Our target is phosphatidylethanolamine-binding protein, and we are working with a 93-residue helical minibinder against it.

Target sequence: MALRITSPDFSDGEVIPKKFTCDAQDVSPKLEWKGPPANTESFALIMDDPDAPGGTWVHWVLYDVPADGRELPEKLPSQEQLASGSRQGRNDFGKIGYGGPCPPPGKPHRYFFKLYALDTKLNLKPGVTKADLERTMKSHIVAQAELVGKYGR

Starting binder: QSLEEILLEIVEEVVEKYGMEEFEKELKKKVKELFKKASKKERKIIKKFLKKTGYKASPKGLYGIYSNAKDAFEKKGNKKLAKIAKKLKKALI

In silico complex, binder last:
């Protein structure tokens, strides 16, 4: 079974509900996945927007998600260290954790939730960026999947 | 109208007219014109503003600068400049 990520709140390629955006509560959506390789020791997740006028905009960085994890609950706290053992990095808003879609008026943007199954825990210090995570995890990726949502204002 | 207000309005004009692709080039042109006519005292203010705003800053750096500017202007009660700063930071995302 191949690695696959989904959300109960929106289908791949469809609109992200306002609840998860700057137009409402701006909380993280629930995410679920299945089919990780047997040698998975942790997961990482990067949410970014390649359509932003300022260049690819990073909305969320997670790593050291436990190997037995199969979901992220809705409304994760904006903390570097989570009770689950997962850690969150710094997004391009300069904050720890999730920052929701907030595109300027116009064409909807695509928001990519990229999940990576890794053969190791990274044990990086809290507050890392997407660039730090990608550099460190590159040789450890054993599977990846993505979920795409759209949002326009 | 303070010189800082004029400079922020120039930044807004450049973003609106030229976008972020030509931001540094066009901002330099507009500021050079202002600098040419500026007094010695005003030139110091312009240099300080450019250093602090980091007009050579990446889009992500500019987001932080405009976000801080919005908060600072709100605290001072300057609603006009707070709105401009808010518009500029949102144009990046």
């Amino acid at each position: 079974m191949a690695l696959r990520i989904t959300s109960p709140d929106f289908s791949d390629g469809e609109v992200i509900p306002k609840k998860f955006t700057c137009d409402a509560q701006d909380v993280s959506p629930k995410l679920e996945w299945k089919g990780p390789p047997a040698n998975t020791e942790s997961f990482a997740l990067i949410m970014d927007d390649p359509d932003a006028p300022g260049g690819t905009w990073v909305h969320w960085v997670l790593y050291d998600v436990p190997a037995d994890g199969r979901e992220l609950p809705e409304k994760l706290p904006s903390q570097e260290q989570l009770a689950s053992g997962s850690r969150q990095g710094r997004n391009d808003f300069g904050k720890i954790g999730y920052g929701g879609p907030c595109p300027p008026p116009g064409k909807p943007h695509r928001y990519f939730f990229k999940l990576y199954a890794l053969d190791t825990k990274l044990n990086l210090k809290p507050g890392v960026t997407k660039a730090d995570l990608e550099r460190t995890m590159k040789s450890h990726i054993v599977a990846q999947a993505e979920l795409v949502g759209k949002y326009g204002r | 109208q303070s010189l800082e207000e004029i400079l922020l309005e120039i930044v807004e004009e450049v973003v609106e007219k030229y976008g972020m692709e030509e931001f540094e080039k066009e901002l330099k042109k507009k500021v050079k014109e202002l600098f040419k006519k500026a007094s010695k005292k005003e030139r110091k203010i312009i240099k300080k503003f450019l250093k602090k705003t980091g007009y050579k800053a990446s889009p992500k750096g500019l987001y932080g600068i405009y976000s801080n500017a919005k908060d600072a202007f709100e605290k001072k009660g300057n609603k006009k400049l707070a709105k401009i700063a808010k518009k500029l930071k949102k144009a990046l995302i």

The site is built mostly from loops. On the target, Trp57 sits in a strand and forms an aromatic patch with Phe93. Around it lie Pro53, Gly54, Thr56, Cys102 and Pro104, along with two charged residues, Asp92 and Arg153. All structures and effects on binding described here come from prediction, and none from a laboratory measurement.

The binder approaches with its fourth and fifth helices and its C-terminal residue. Every edit is on the binder, and each candidate is compared with the baseline, the best design up to that point.

We begin with K90E + I93K. The binder's Lys90, in helix 5, lies near the like charge of the target's Arg153, while its terminal Ile93 rests against the target's Trp57, Phe93 and Cys102. The pair is predicted to impair binding, and the complex has no reliable arrangement. A charge on that hydrophobic patch may cost more than glutamate could gain near the arginine.

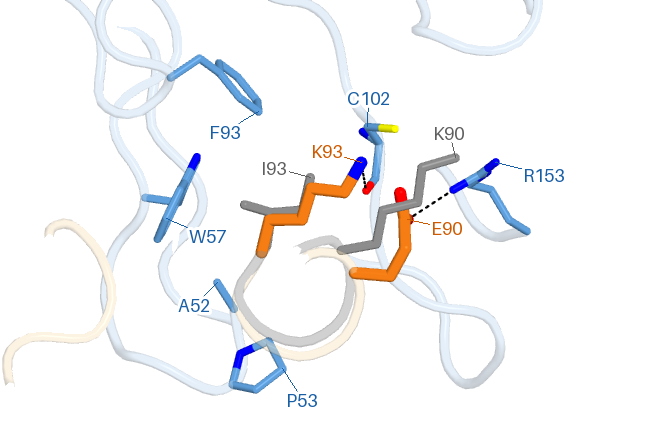
I93K and K90E near the target's Trp57, Phe93, Cys102 and Arg153, with old side chains in gray, new ones in orange and target residues in blue. Dashes in these pictures mark polar contacts in a single prediction; only those that persist from model to model count as bonds in the text.

Next comes K60L + A91G. Lys60, in binder helix 4, lies against the target's Trp57, forms a salt bridge with Asp92 and hydrogen-bonds to the backbone of Thr56. The binder's Ala91 just grazes the target's Pro53. Predicted affinity decreases, and the binder's placement becomes uncertain. Leucine cannot make either polar interaction, and glycine may also loosen helix 5.

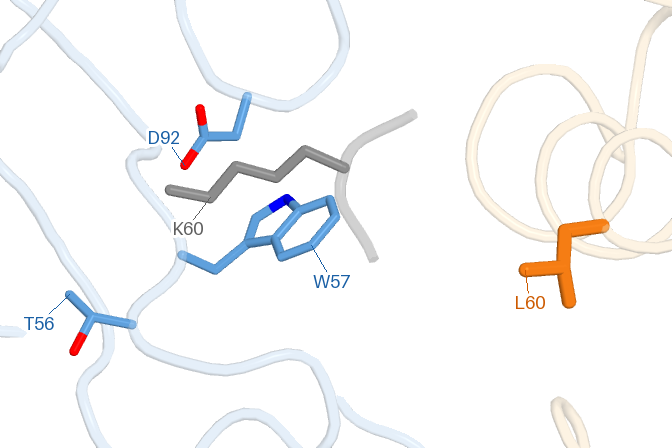
K60L, overlaid on the earlier pose, beside the target's Thr56, Trp57 and Asp92.

K60E + I93K changes the binder's two residues that reach the target's Asp92 and Cys102, respectively, both of them also touching Trp57. This candidate is predicted to be damaging, with no dependable docking. Glutamate would face a like charge in Asp92, but I93K could also account for the loss.

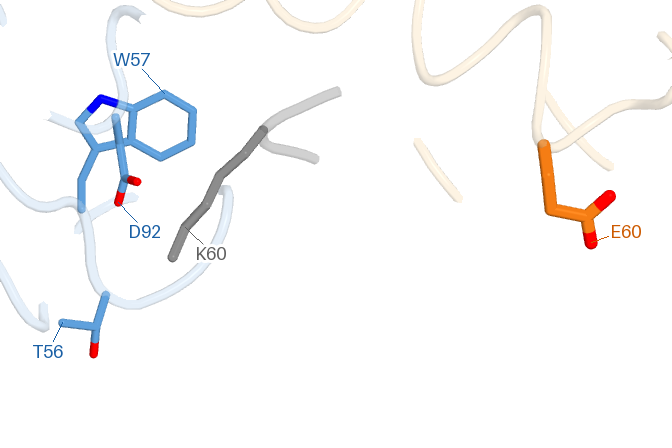
K60E, superimposed on the earlier pose, with the target's Thr56, Trp57 and Asp92.

With K60R + A91V, the salt-bridging lysine becomes another cation, and the alanine by the target's Pro53 gains a branch. The combination is predicted to impair binding, and no clear binding mode emerges. Perhaps arginine's broad head fits poorly, or valine, a weak helix former, disturbs helix 5.

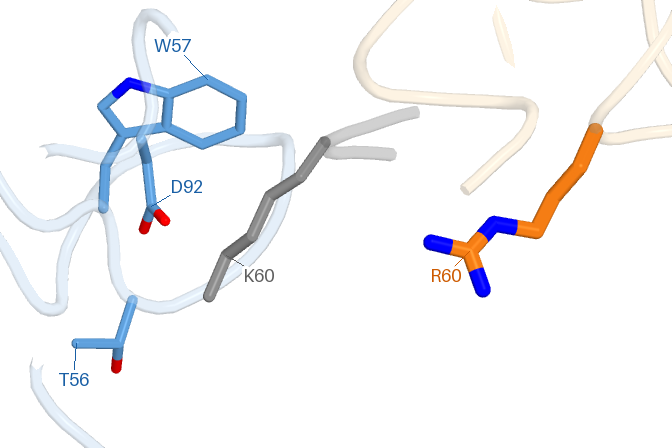
K60R, placed on the earlier pose, next to the target's Thr56, Trp57 and Asp92.

P59F is a single edit in helix 4, where the binder's proline nestles against the target's Gly54. Predicted affinity falls, and the model cannot place the binder with confidence. Glycine lets a partner come right up to the backbone, so there is probably little room for a phenyl ring. Proline may also help shape the start of the helix.

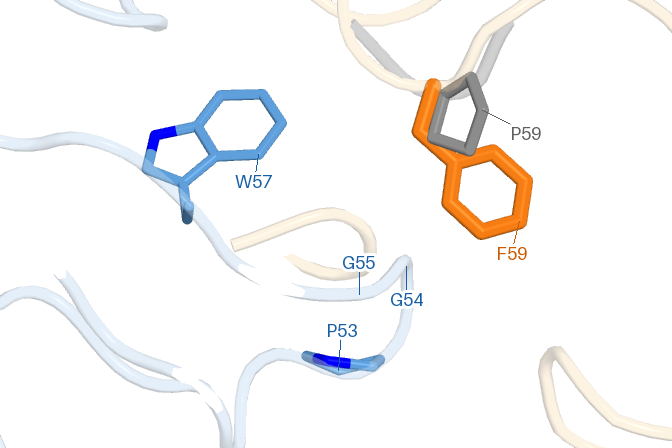
P59F beside the target's Pro53, Gly54, Gly55 and Trp57.

K90L replaces only the lysine near the target's Arg153. It is predicted to improve binding and becomes the baseline. Leucine makes light contact with the target's Cys102, Pro104 and Arg153. With so little new packing, relief of charge repulsion is a likely part of the gain.

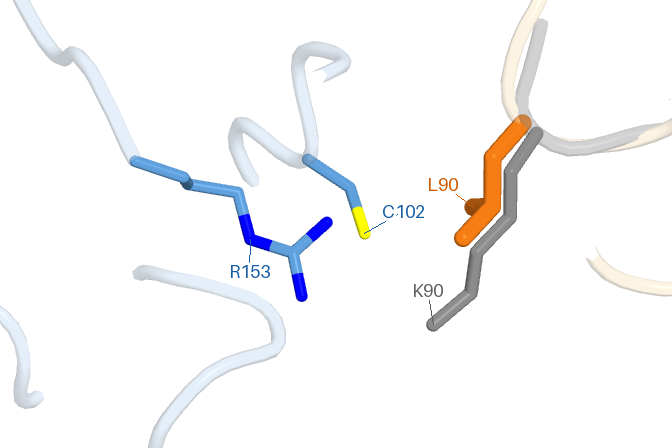
K90L with the target's Cys102 and Arg153.

Now take Y66L + I93F. Tyr66, in binder helix 4, has no lasting contact with the target, whereas Ile93 sits on the aromatic patch. Predicted affinity drops sharply, leaving no trustworthy complex. Phenylalanine keeps the position hydrophobic, so shape may be the trouble, although the two edits are not separated here.

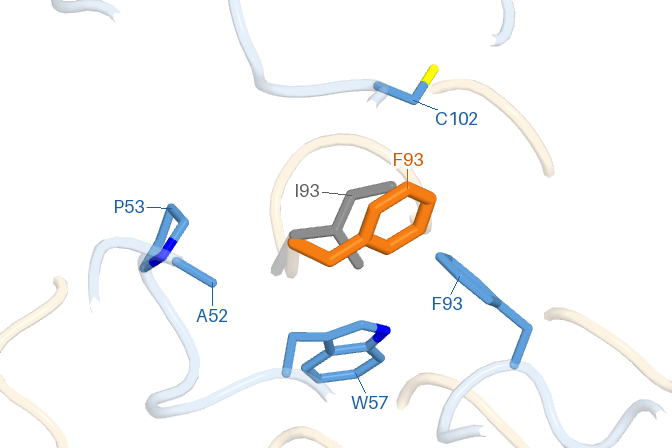
I93F among the target's Ala52, Pro53, Trp57, Phe93 and Cys102.

L92Q + I93H alters the binder's last two residues. Leu92 makes a backbone-to-backbone hydrogen bond with the target's Gly54, and Ile93 meets Trp57, Phe93 and Cys102. The edits are predicted to be severely damaging, and the docking is unresolved. Both side chains become more polar, which plausibly suits this nonpolar surface poorly.

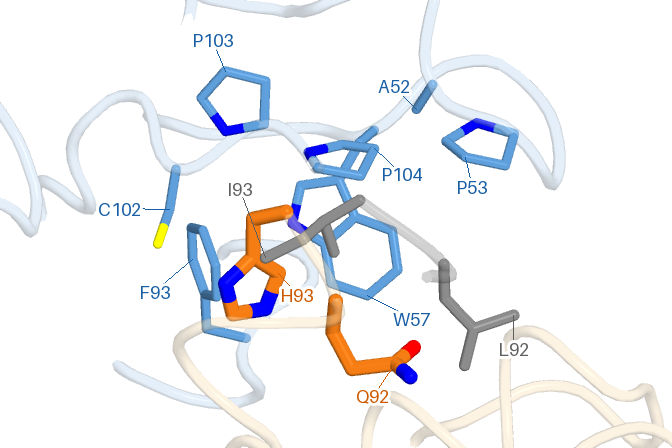
I93H and L92Q near the target's Ala52, Pro53, Trp57, Phe93 and Cys102 to Pro104.

In L90V + L92S, two binder leucines shrink, one that brushes the target's Cys102, Pro104 and Arg153 and one bonded through its backbone to Gly54. This is predicted to impair binding, and the binder finds no settled position. Serine could still make a backbone bond, so lost hydrophobic bulk at either position is a reasonable explanation.

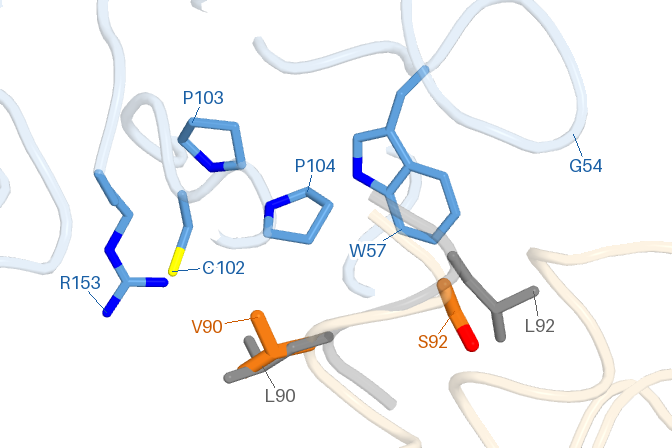
L90V and L92S with the target's Gly54, Trp57, Cys102 to Pro104 and Arg153.

K60Q + Y66L pairs the lysine that touches the target's Trp57 and Asp92 with the tyrosine that has no regular target partner. Predicted affinity increases, and both edits are carried forward. Gln60 still lies against both target residues, with a hydrogen bond to Asp92 replacing the salt bridge, while Leu66 stays out of the interface. Elsewhere, the binder's Tyr18 gains contact with the target's Gly54, and Leu92 loses its backbone bond there.

Neither edit can take sole credit, but a slim hydrogen-bond donor seems to suit position 60 even without a charge. Since Y66L is acceptable here, suspicion for the earlier loss with Y66L + I93F falls mainly on the phenylalanine.

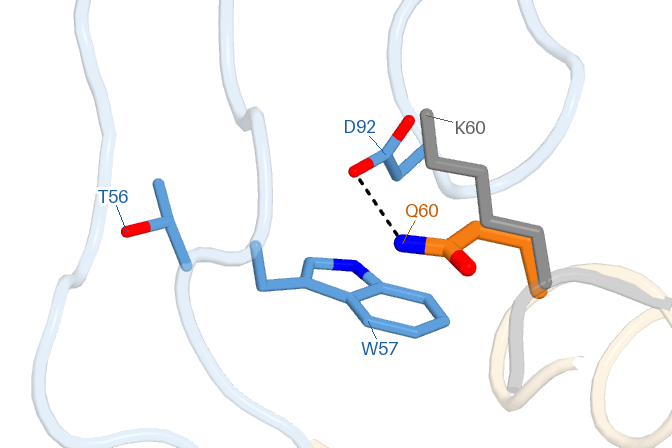
K60Q beside the target's Thr56, Trp57 and Asp92.

I84E + A91M lies within helix 5. The binder's Ile84 makes no consistent target contact, and Ala91 skims the target's Pro53 and Pro104. The pair is predicted to be advantageous and joins the baseline. Glu84 has no steady partner on the target either, and Met91 only brushes Pro53, but the binder's Gln60 gains a hydrogen bond to the target's Thr56 backbone. The edited residues' own contacts do not explain the gain, which may reflect a small shift in seating.

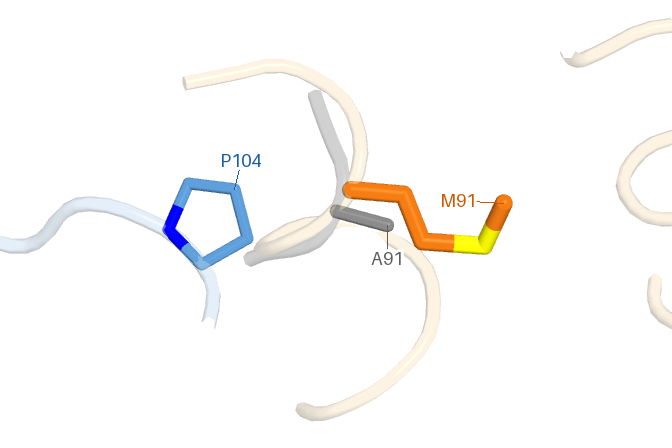
A91M near the target's Pro104.

Then we have K25D + L90I. Lys25, in binder helix 2, has no persistent contact with the target, and Leu90 lightly touches the target's Cys102, Pro104 and Arg153. This candidate is predicted to improve binding, so we keep both edits. Ile90 now sits firmly against Pro104, while Asp25 remains outside the interface. Isoleucine's branching may fit the proline ring better, though a contribution from the charge reversal cannot be excluded.

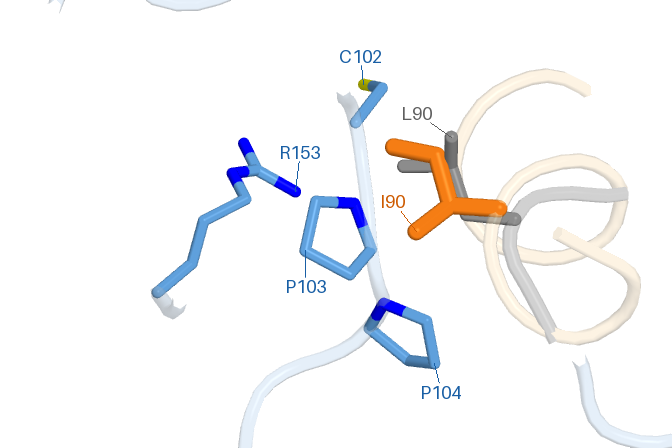
L90I with the target's Cys102, Pro103, Pro104 and Arg153.

Consider Y63K + L92F. Tyr63, in binder helix 4, leans on the target's Trp57 and Phe93, and Leu92 now only grazes Ala52, Pro53 and Trp57. Predicted affinity decreases steeply, and no convincing complex forms in the model. Lysine trades an aromatic contact for a charge, and phenylalanine may crowd the target's loop. Either could be responsible.

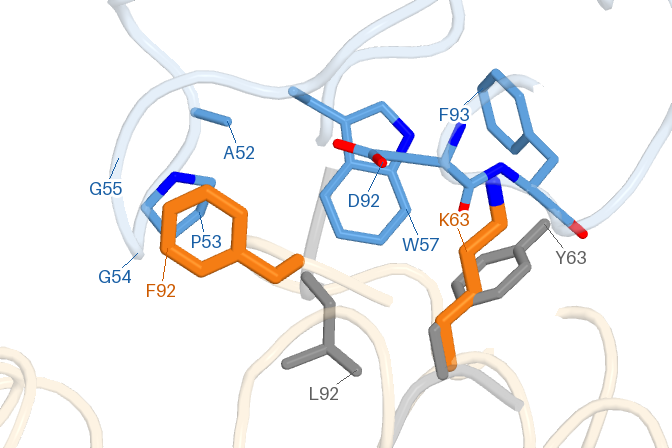
Y63K and L92F, overlaid on the earlier pose, with the target's Ala52 to Gly55, Trp57, Asp92 and Phe93.

I90K restores the original lysine where isoleucine meets the target's Pro104. On its own, it is predicted to be highly damaging, with the binder's position left in doubt. It presumably gives up the packing and brings back the repulsion from Arg153, which agrees with what K90L showed.

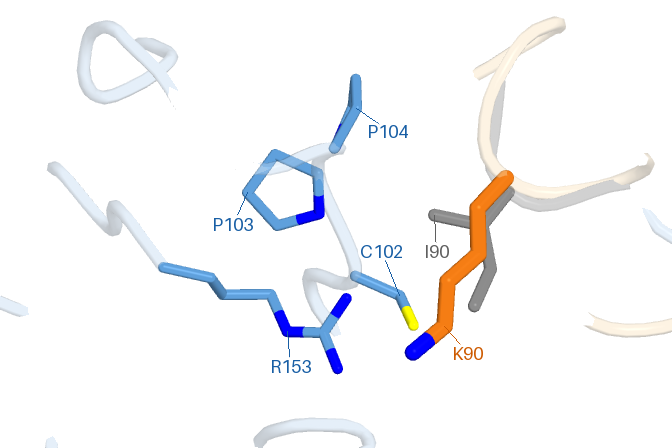
I90K, superimposed on the earlier pose, near the target's Cys102, Pro103, Pro104 and Arg153.

Y18E + Y63R replaces two binder tyrosines. Tyr18, in helix 1, lightly contacts the target's Pro53 and Gly54, and Tyr63 covers Trp57 and Phe93. The pair is predicted to impair binding greatly, and the docking is again unreliable. Both candidates that put a cation at position 63 fare badly, suggesting that the ring matters, though each carries a second edit.

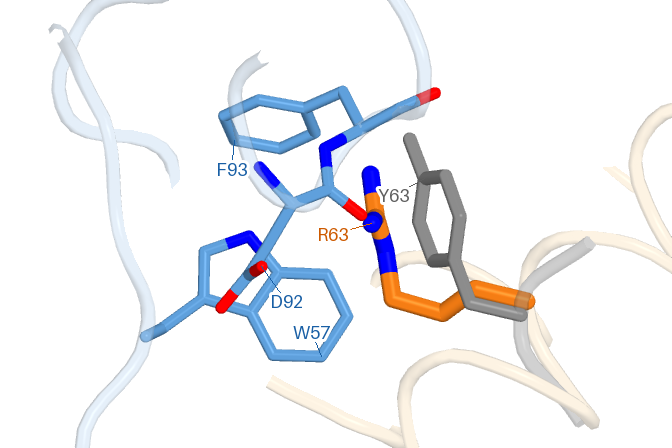
Y63R, placed on the earlier pose, beside the target's Trp57, Asp92 and Phe93.

The best design overall therefore carries K25D + K60Q + Y66L + I84E + K90I + A91M. Its predicted binding is far better than the starting binder's, and its interface is modelled with confidence.

Final binder: QSLEEILLEIVEEVVEKYGMEEFEDELKKKVKELFKKASKKERKIIKKFLKKTGYKASPQGLYGILSNAKDAFEKKGNKKLAKEAKKLKIMLI

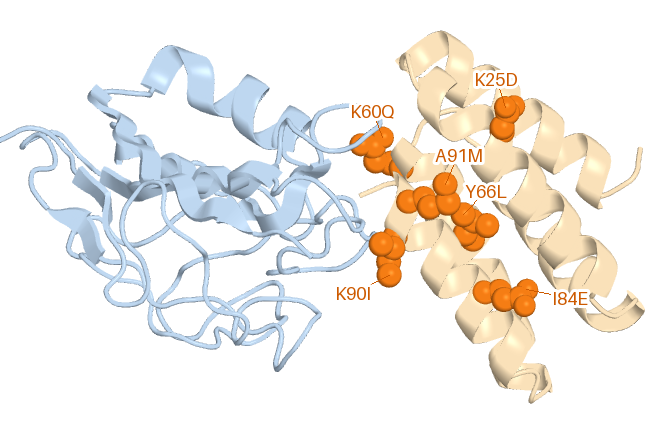
The whole final complex, with the target in pale blue, the binder in pale orange and side chains that differ from the start as orange spheres.

So what does this target want? The predictions favor nonpolar cover for its Trp57 and Phe93, supplied by the binder's aromatic Tyr63 and aliphatic Ile93. For the target's Pro53 and Gly54 loop, they favor a compact Pro59, with the binder's Met20 and Phe23 adding hydrophobic contact. At binder position 60, glutamine offers both packing against Trp57 and a hydrogen bond to Asp92. At position 90, leucine or isoleucine suits the surface around the target's Pro104.

The clearest things to avoid, by these predictions, are lysine at binder position 90 and a bulky ring at 59. On the less direct evidence of paired edits, they also disfavor leucine, glutamate or arginine at 60, a cation at 63, and polar or aromatic replacements for the binder's Leu92 and Ile93.